The target was prokineticin Bm8-b from Bombina maxima: AVITGVRDRDAQCGSGTCCAASAFSRNIRFCVPLGNNGEECHPASHKVPYNGKRLSSLCPCNTGLTCSKSGEKYQCS

The starting design was a 78-residue minibinder: SKVDELREIYLEVSEEYSKEEAEEVFDEYKPIIDEVTPEGLLKFYKIIMRHPPSEDRRAQMIFFYSVLILFLKKLANN

The predicted pose of the binder on its target:
Amino acid sequence: AVITGVRDRDAQCGSGTCCAASAFSRNIRFCVPLGNNGEECHPASHKVPYNGKRLSSLCPCNTGLTCSKSGEKYQCS
Amino acid sequence: SKVDELREIYLEVSEEYSKEEAEEVFDEYKPIIDEVTPEGLLKFYKIIMRHPPSEDRRAQMIFFYSVLILFLKKLANN
């Protein structure tokens, strides 16, 4: 059977990732990487680990980085 | 355009991944196709491509490919 990689919660994801909603359906989540320097972030995304179903399509920033506003959008820096 | 970017990605992905595997999940994900936007698909692809190669990345790419095929078919029927 095809394995789709769909997950529900951070507990199902490994180190350096979080379980984030897909950008095209809020009922589907995947383990995706934490934000690195210069990558877009959502300031309201729950910090890892989050016990619920994350609604943001973006993870928090990786260790040592902060999600801050840069121009019109937020980026890890 | 974002659709043009997706067409370029489709060509690249179709060289590396099985269309047959992607098609096995079509029916499971057909109901969400109306929620799909070019912006959302591109964002998801870019997030997948941050992953180092792994079983998770492969699974996510097959899922992406399935949705991309459905999306492009939808555009071609209009």
């Amino acid at each position: 059977a095809v394995i789709t990689g769909v997950r529900d919660r951070d507990a199902q994801c490994g180190s350096g990732t979080c379980c984030a909603a897909s950008a095209f359906s809020r009922n589907i989540r995947f383990c995706v990487p934490l934000g690195n320097n210069g990558e877009e972030c959502h300031p309201a995304s729950h910090k890892v680990p989050y016990n619920g179903k994350r609604l943001s399509s973006l993870c928090p920033c990786n260790t040592g980085l902060t999600c801050s506003k840069s121009g019109e959008k937020y980026q890890c820096s | 355009s974002k659709v043009d970017e997706l067409r370029e990605i489709y060509l690249e992905v179709s060289e590396e991944y099985s269309k047959e595997e992607a098609e096995e999940v079509f029916d499971e994900y057909k109901p969400i196709i109306d929620e799909v936007t070019p912006e959302g698909l591109l964002k998801f692809y870019k997030i997948i491509m941050r992953h180092p190669p792994s079983e998770d990345r492969r699974a996510q790419m097959i899922f992406f490919y399935s949705v991309l095929i459905l999306f492009l078919k939808k555009l071609a029927n209009n």

The site comprised the target's N-terminal loop, a loop carrying Phe24 and Ile28, and a largely hydrophobic strand from Phe30 to Pro33, with Arg7 and Glu39 offering charged partners. All structures and effects on binding described here were predicted by computation, and none was measured experimentally. Each trial was compared with the working design, the best variant up to that point.

Trial 1 put isoleucine in place of binder Tyr29, which rested against target Thr4 and Ile28, and tryptophan in place of Lys43, which had no lasting contact. The pair was predicted to be tolerated, without gain, and was not kept. Ile29 lacked a steady partner, while Trp43 met target Ala23, Ser57 and Leu58. Helix 2 gained contacts with the target's N-terminus, but binder Asp56 lost its salt bridge to Arg7, so gains and losses may have cancelled.

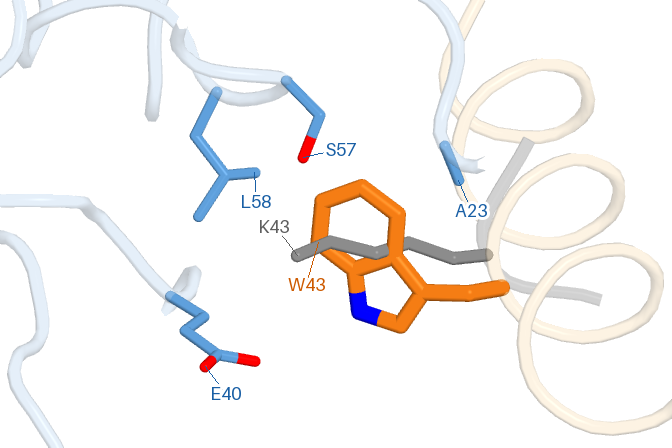
Tryptophan (orange) in place of Lys43 (gray), with target Ala23, Glu40, Ser57 and Leu58 (blue). Dashes in these pictures mark polar contacts in a single prediction; the description keeps to bonds found in a majority of the models.

Trial 2 combined leucine in place of binder Glu35, tyrosine in place of Ile47 and methionine in place of Ala59. On the target, Glu35 had grazed Phe24 and Ser25, Ile47 had covered Val32, and Ala59 had met Ile3 and Thr4. Predicted binding was much weaker, and the swaps were dropped. No reliable binding mode emerged. Larger side chains at 47 and 59 may have crowded the interface, although no swap could be singled out.

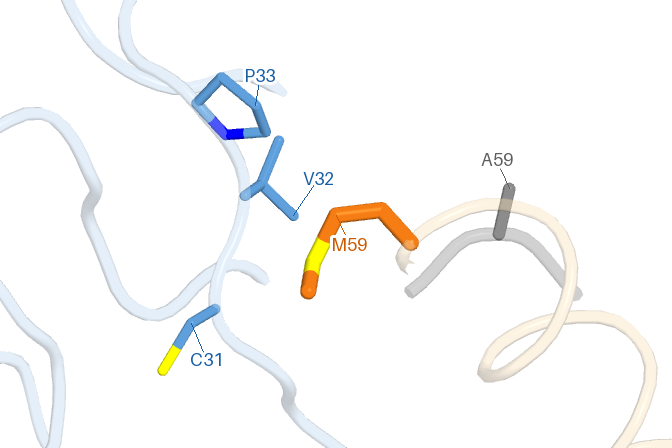
Methionine in place of Ala59, with the old binder overlaid on the new pose and target Cys31, Val32 and Pro33 drawn.

In trial 3, the binder received phenylalanine in place of Tyr29, valine in place of Gly40 and tyrosine in place of Ala59. Tyr29 and Ala59 had both contacted target Thr4, while Gly40 had only brushed Phe24. Predicted binding was about the same, so the working design stood. In a shifted pose, Phe29 lay against target Phe24 and Ile28, Val40 against Ala23 and Phe24, and Tyr59 against Thr4 and Gly5. The shift apparently accommodated the added bulk without net benefit.

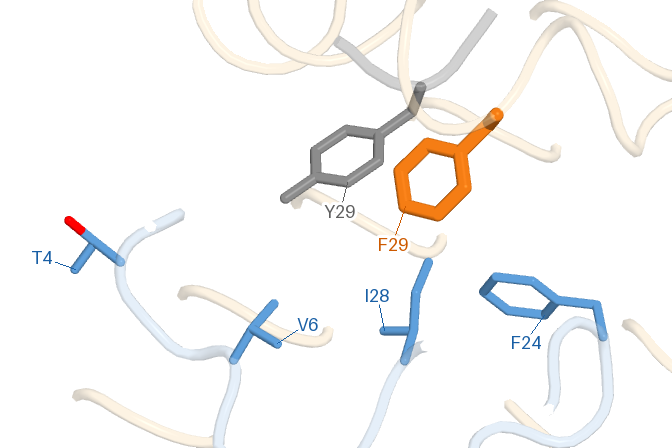
Phenylalanine in place of Tyr29, with target Thr4, Val6, Phe24 and Ile28.

Trial 4 introduced tryptophan in place of both Glu21 and Glu24 of the binder, and alanine in place of Phe63. Glu21 had no regular partner, Glu24 touched target Val2, and Phe63 leaned on target Phe30. The set was predicted to diminish binding sharply and was discarded. The binder could not be placed with confidence, plausibly because alanine left a gap where an aromatic ring had been, though the tryptophans may have contributed.

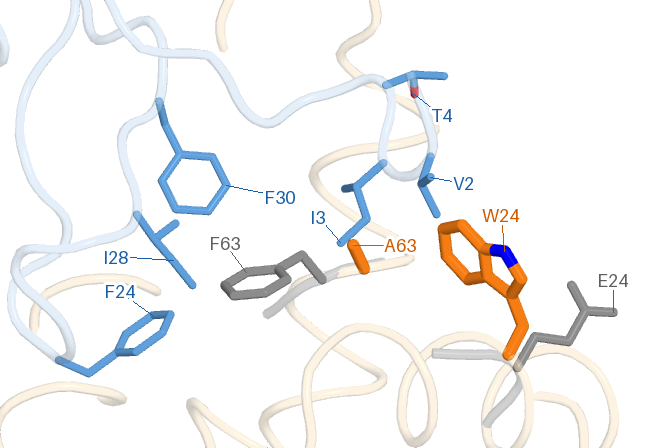
Tryptophan in place of Glu24 and alanine in place of Phe63, with target Val2, Ile3, Thr4, Phe24, Ile28 and Phe30.

Trial 5 tested tryptophan in place of binder Asp56, the helix 4 residue salt-bridged to target Arg7. This swap was predicted to be highly damaging and was rejected. The pose became uncertain, suggesting that a bulky, neutral ring was a poor substitute for a carboxylate beside the arginine.

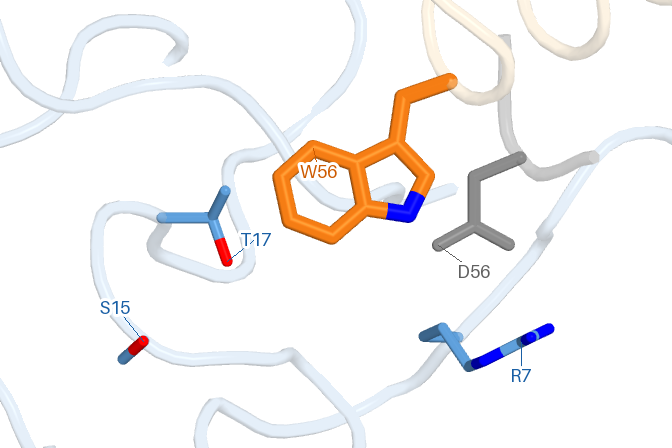
Tryptophan in place of Asp56, with target Arg7, Ser15 and Thr17.

Trial 6 put histidine in place of binder Phe44, which reached from helix 3 to target Phe24 and Phe30. The variant was expected to be a much weaker binder and was set aside. No dependable pose was found. Histidine may have given up hydrophobic packing without placing its polar atoms where they could form a useful hydrogen bond.

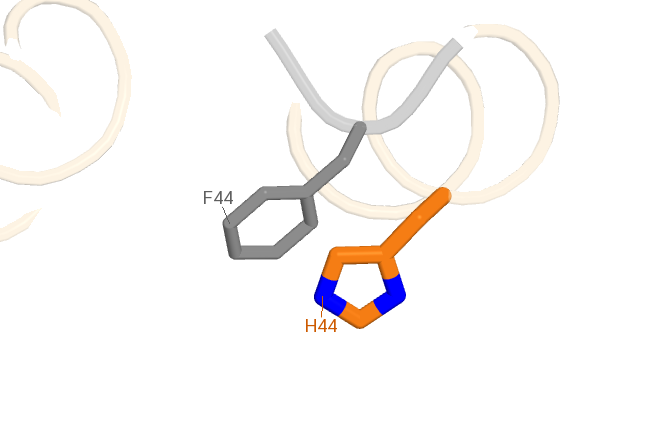
Histidine in place of Phe44, with the old binder overlaid on the new pose.

Trial 7 paired isoleucine in place of binder Glu35, at the fringe of target Phe24 and Ser25, with glutamine in place of Phe63, a partner of target Phe30. Predicted binding was far weaker, and neither swap was kept. The complex had no well-defined arrangement. Loss of the Phe63 ring was a plausible cause, as in trial 4, but this variant also shared the loss of Glu35 with trial 2.

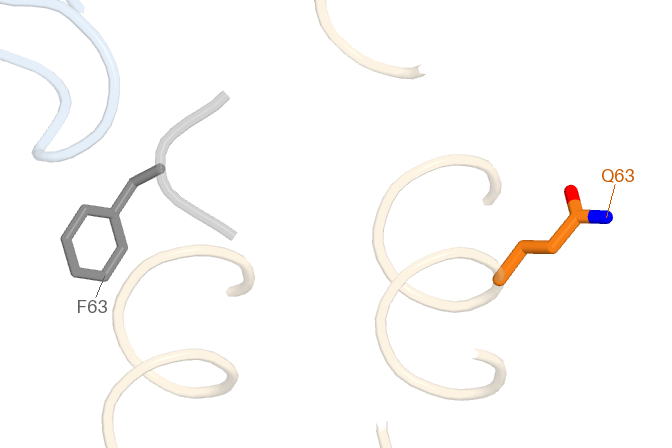
Glutamine in place of Phe63, with the old binder overlaid on the new pose.

Trial 8 used lysine in place of binder Arg50 and asparagine in place of His51. Both original residues had touched target Pro33, with Arg50 also salt-bridged to Glu39 and His51 hydrogen-bonded to the Cys31 backbone. The swaps were predicted to be tolerated but offered no advantage and were not adopted. Lys50 preserved the salt bridge and Asn51 the Pro33 contact, which may have sufficed, although the hydrogen bond disappeared and binder Gln60 left target Phe30.

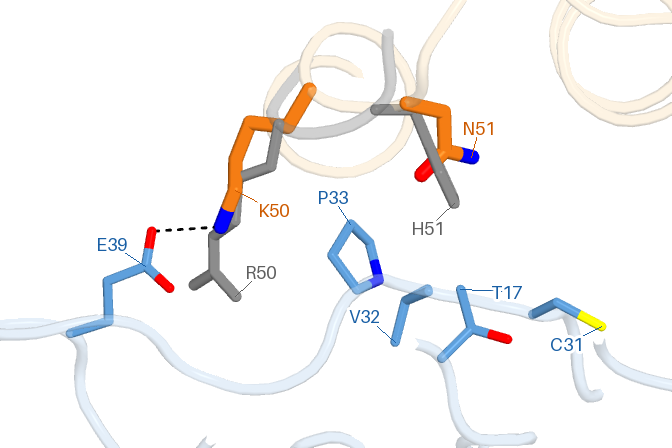
Lysine in place of Arg50 and asparagine in place of His51, with target Cys31, Val32, Pro33 and Glu39.

Trial 9 brought phenylalanine in place of binder Tyr29, leucine in place of Phe44 and isoleucine in place of Gln60. Tyr29 had met target Thr4 and Ile28, the other two had adjoined Phe30, and Gln60 had also hydrogen-bonded to the Cys31 backbone. Predicted binding was probably weaker, and the working design was retained. The binder shifted, setting Phe29 against target Phe24 and Ile28, Leu44 against Phe24 alone, and Ile60 against Phe30. Isoleucine's side chain cannot hydrogen-bond, which may have been part of the cost.

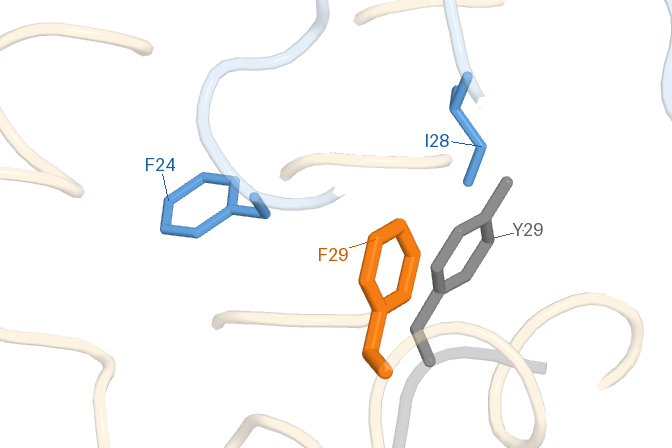
Phenylalanine in place of Tyr29 near target Phe24 and Ile28, with the old binder overlaid on the new pose.

Trial 10 isolated phenylalanine in place of binder Tyr29, removing only a hydroxyl from the ring beside target Thr4 and Ile28. The swap was predicted to diminish binding greatly and was dropped. No trustworthy pose remained. The contacts did not explain this, since the hydroxyl had been dispensable alongside other swaps in trials 1 and 3.

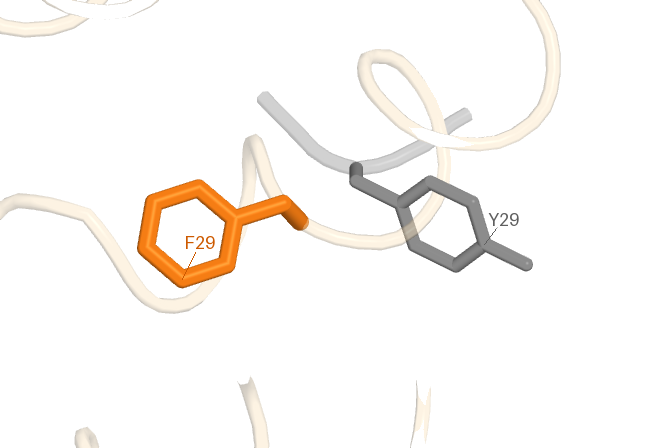
Phenylalanine in place of Tyr29, with the old binder overlaid on the new pose.

Trial 11 put glutamine in place of binder Phe44, the neighbor of target Phe24 and Phe30. Predicted binding was much stronger, and this variant became the working design. Gln44 stayed against target Phe24, reached Ser22 and hydrogen-bonded to the backbone of Ala23. Its flexible, amide-tipped side chain probably satisfied a backbone group that phenylalanine and leucine could not, and that the more rigid histidine may have been unable to reach.

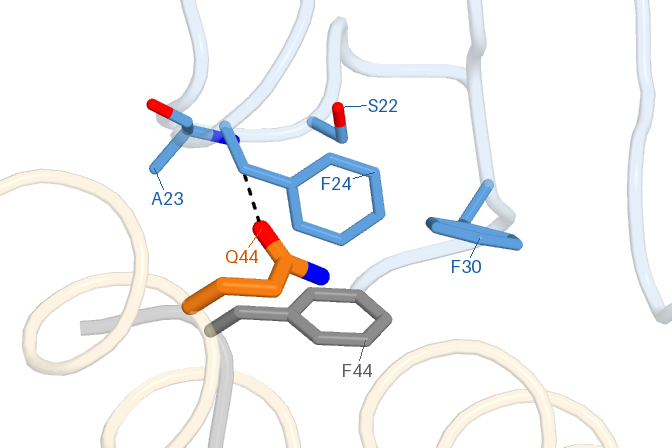
Glutamine in place of Phe44, with target Ser22, Ala23, Phe24 and Phe30.

Trial 12 added lysine in place of binder Gly40, which skimmed target Ala23 and Phe24, and glutamine in place of Ile47, which sat on Val32. Together they were predicted to be advantageous, and both were carried forward. Lys40 remained marginal, while Gln47 exchanged its hydrophobic contact for a hydrogen bond to the target's Ser57 backbone. Binder Gln44 and Ala59 lost touch with Ser22 and Thr4, respectively. The gain could have come from the new bond or from lysine supporting helix 3 better than glycine.

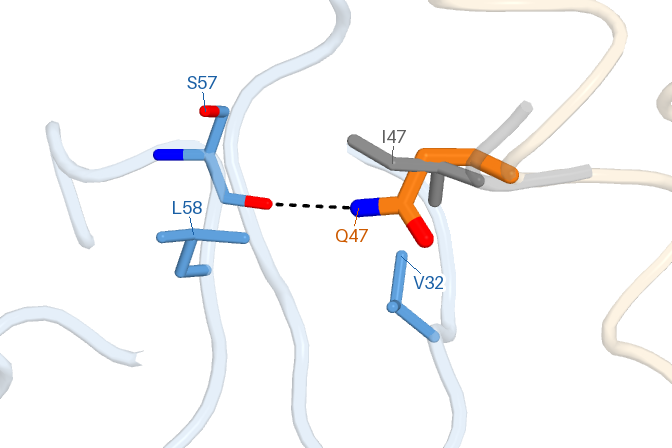
Glutamine in place of Ile47, with target Val32, Ser57 and Leu58.

Trial 13 combined asparagine in place of binder Ile32, phenylalanine in place of Gln44 and isoleucine in place of His51. Ile32 had nestled against target Phe24 and Ile28, while Gln44 and His51 had bonded to the backbone at Ala23 and Cys31, respectively. The combination was predicted to be severely damaging and was rejected. With no credible pose to inspect, the joint loss of hydrophobic cover and hydrogen bonds was only a likely explanation.

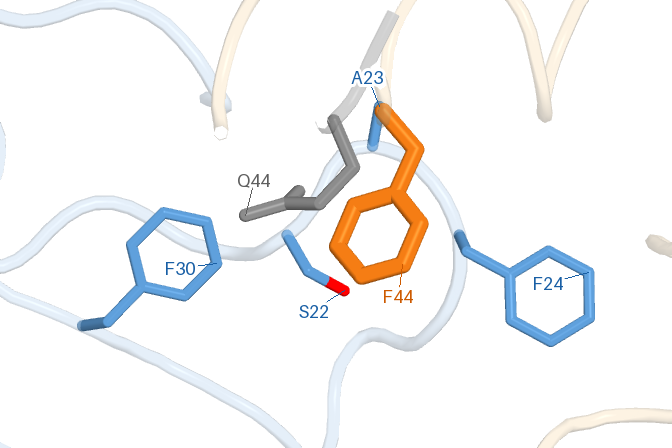
Phenylalanine in place of Gln44, with target Ser22, Ala23, Phe24 and Phe30.

Trial 14 introduced lysine in place of binder Glu28, isoleucine in place of Gln47 and glutamate in place of Asp56. Glu28 had scarcely reached target Ala1, Gln47 had bonded to the Ser57 backbone, and Asp56 had paired with Arg7. The swaps were predicted to boost binding and were kept. Lys28 made no persistent contact, Ile47 returned to target Val32, and Glu56 maintained the salt bridge. Binder Glu21 and Val25 gained contact with target Val2, and Lys43 hydrogen-bonded to Ser57, while Gln44 left Phe30. Engaging Val32 and Ser57 together may have helped, but no swap was tested alone.

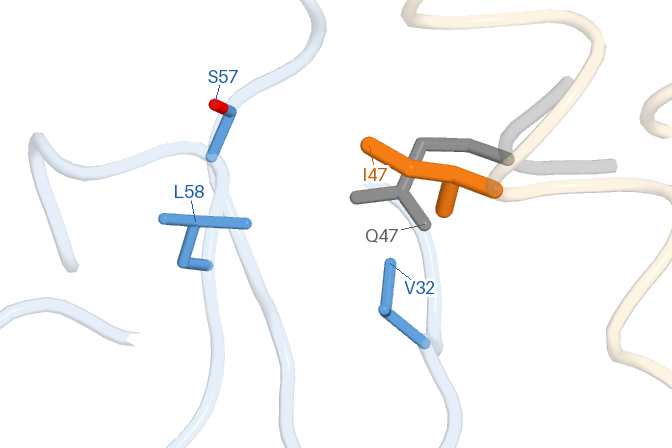
Isoleucine in place of Gln47, with target Val32, Ser57 and Leu58.

The best design overall came from trial 14 and differed from the start by Lys28, Lys40, Gln44 and Glu56. It was expected to be a much stronger binder than the starting design, and its sequence was: SKVDELREIYLEVSEEYSKEEAEEVFDKYKPIIDEVTPEKLLKQYKIIMRHPPSEERRAQMIFFYSVLILFLKKLANN

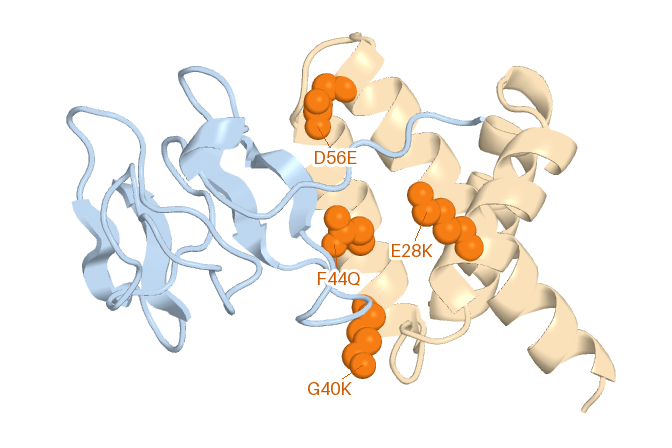
The final complex, with the target pale blue, the binder pale orange and side chains that differ from the start as orange spheres.

Overall, the predictions favored a binder that combined hydrophobic packing with hydrogen bonds to the target's backbone. In the final model, binder Val25, Tyr29 and Ala59 lined the target's N-terminal loop; Ile32, Leu41, Phe63 and Val67 covered the patch formed by target Phe24, Ile28 and Phe30; and Ile47 met Val32. The clearest preference was for glutamine at binder position 44, bonded to the target's Ala23 backbone, while His51 and Gln60 similarly engaged Cys31. An acidic side chain at 56 suited target Arg7, and a basic one at 50 suited Glu39. The predictions disfavored tryptophan at 56, histidine at 44 and phenylalanine at 29 as single swaps. They also argued against removing the aromatic ring at 63, although that evidence came only from combined swaps.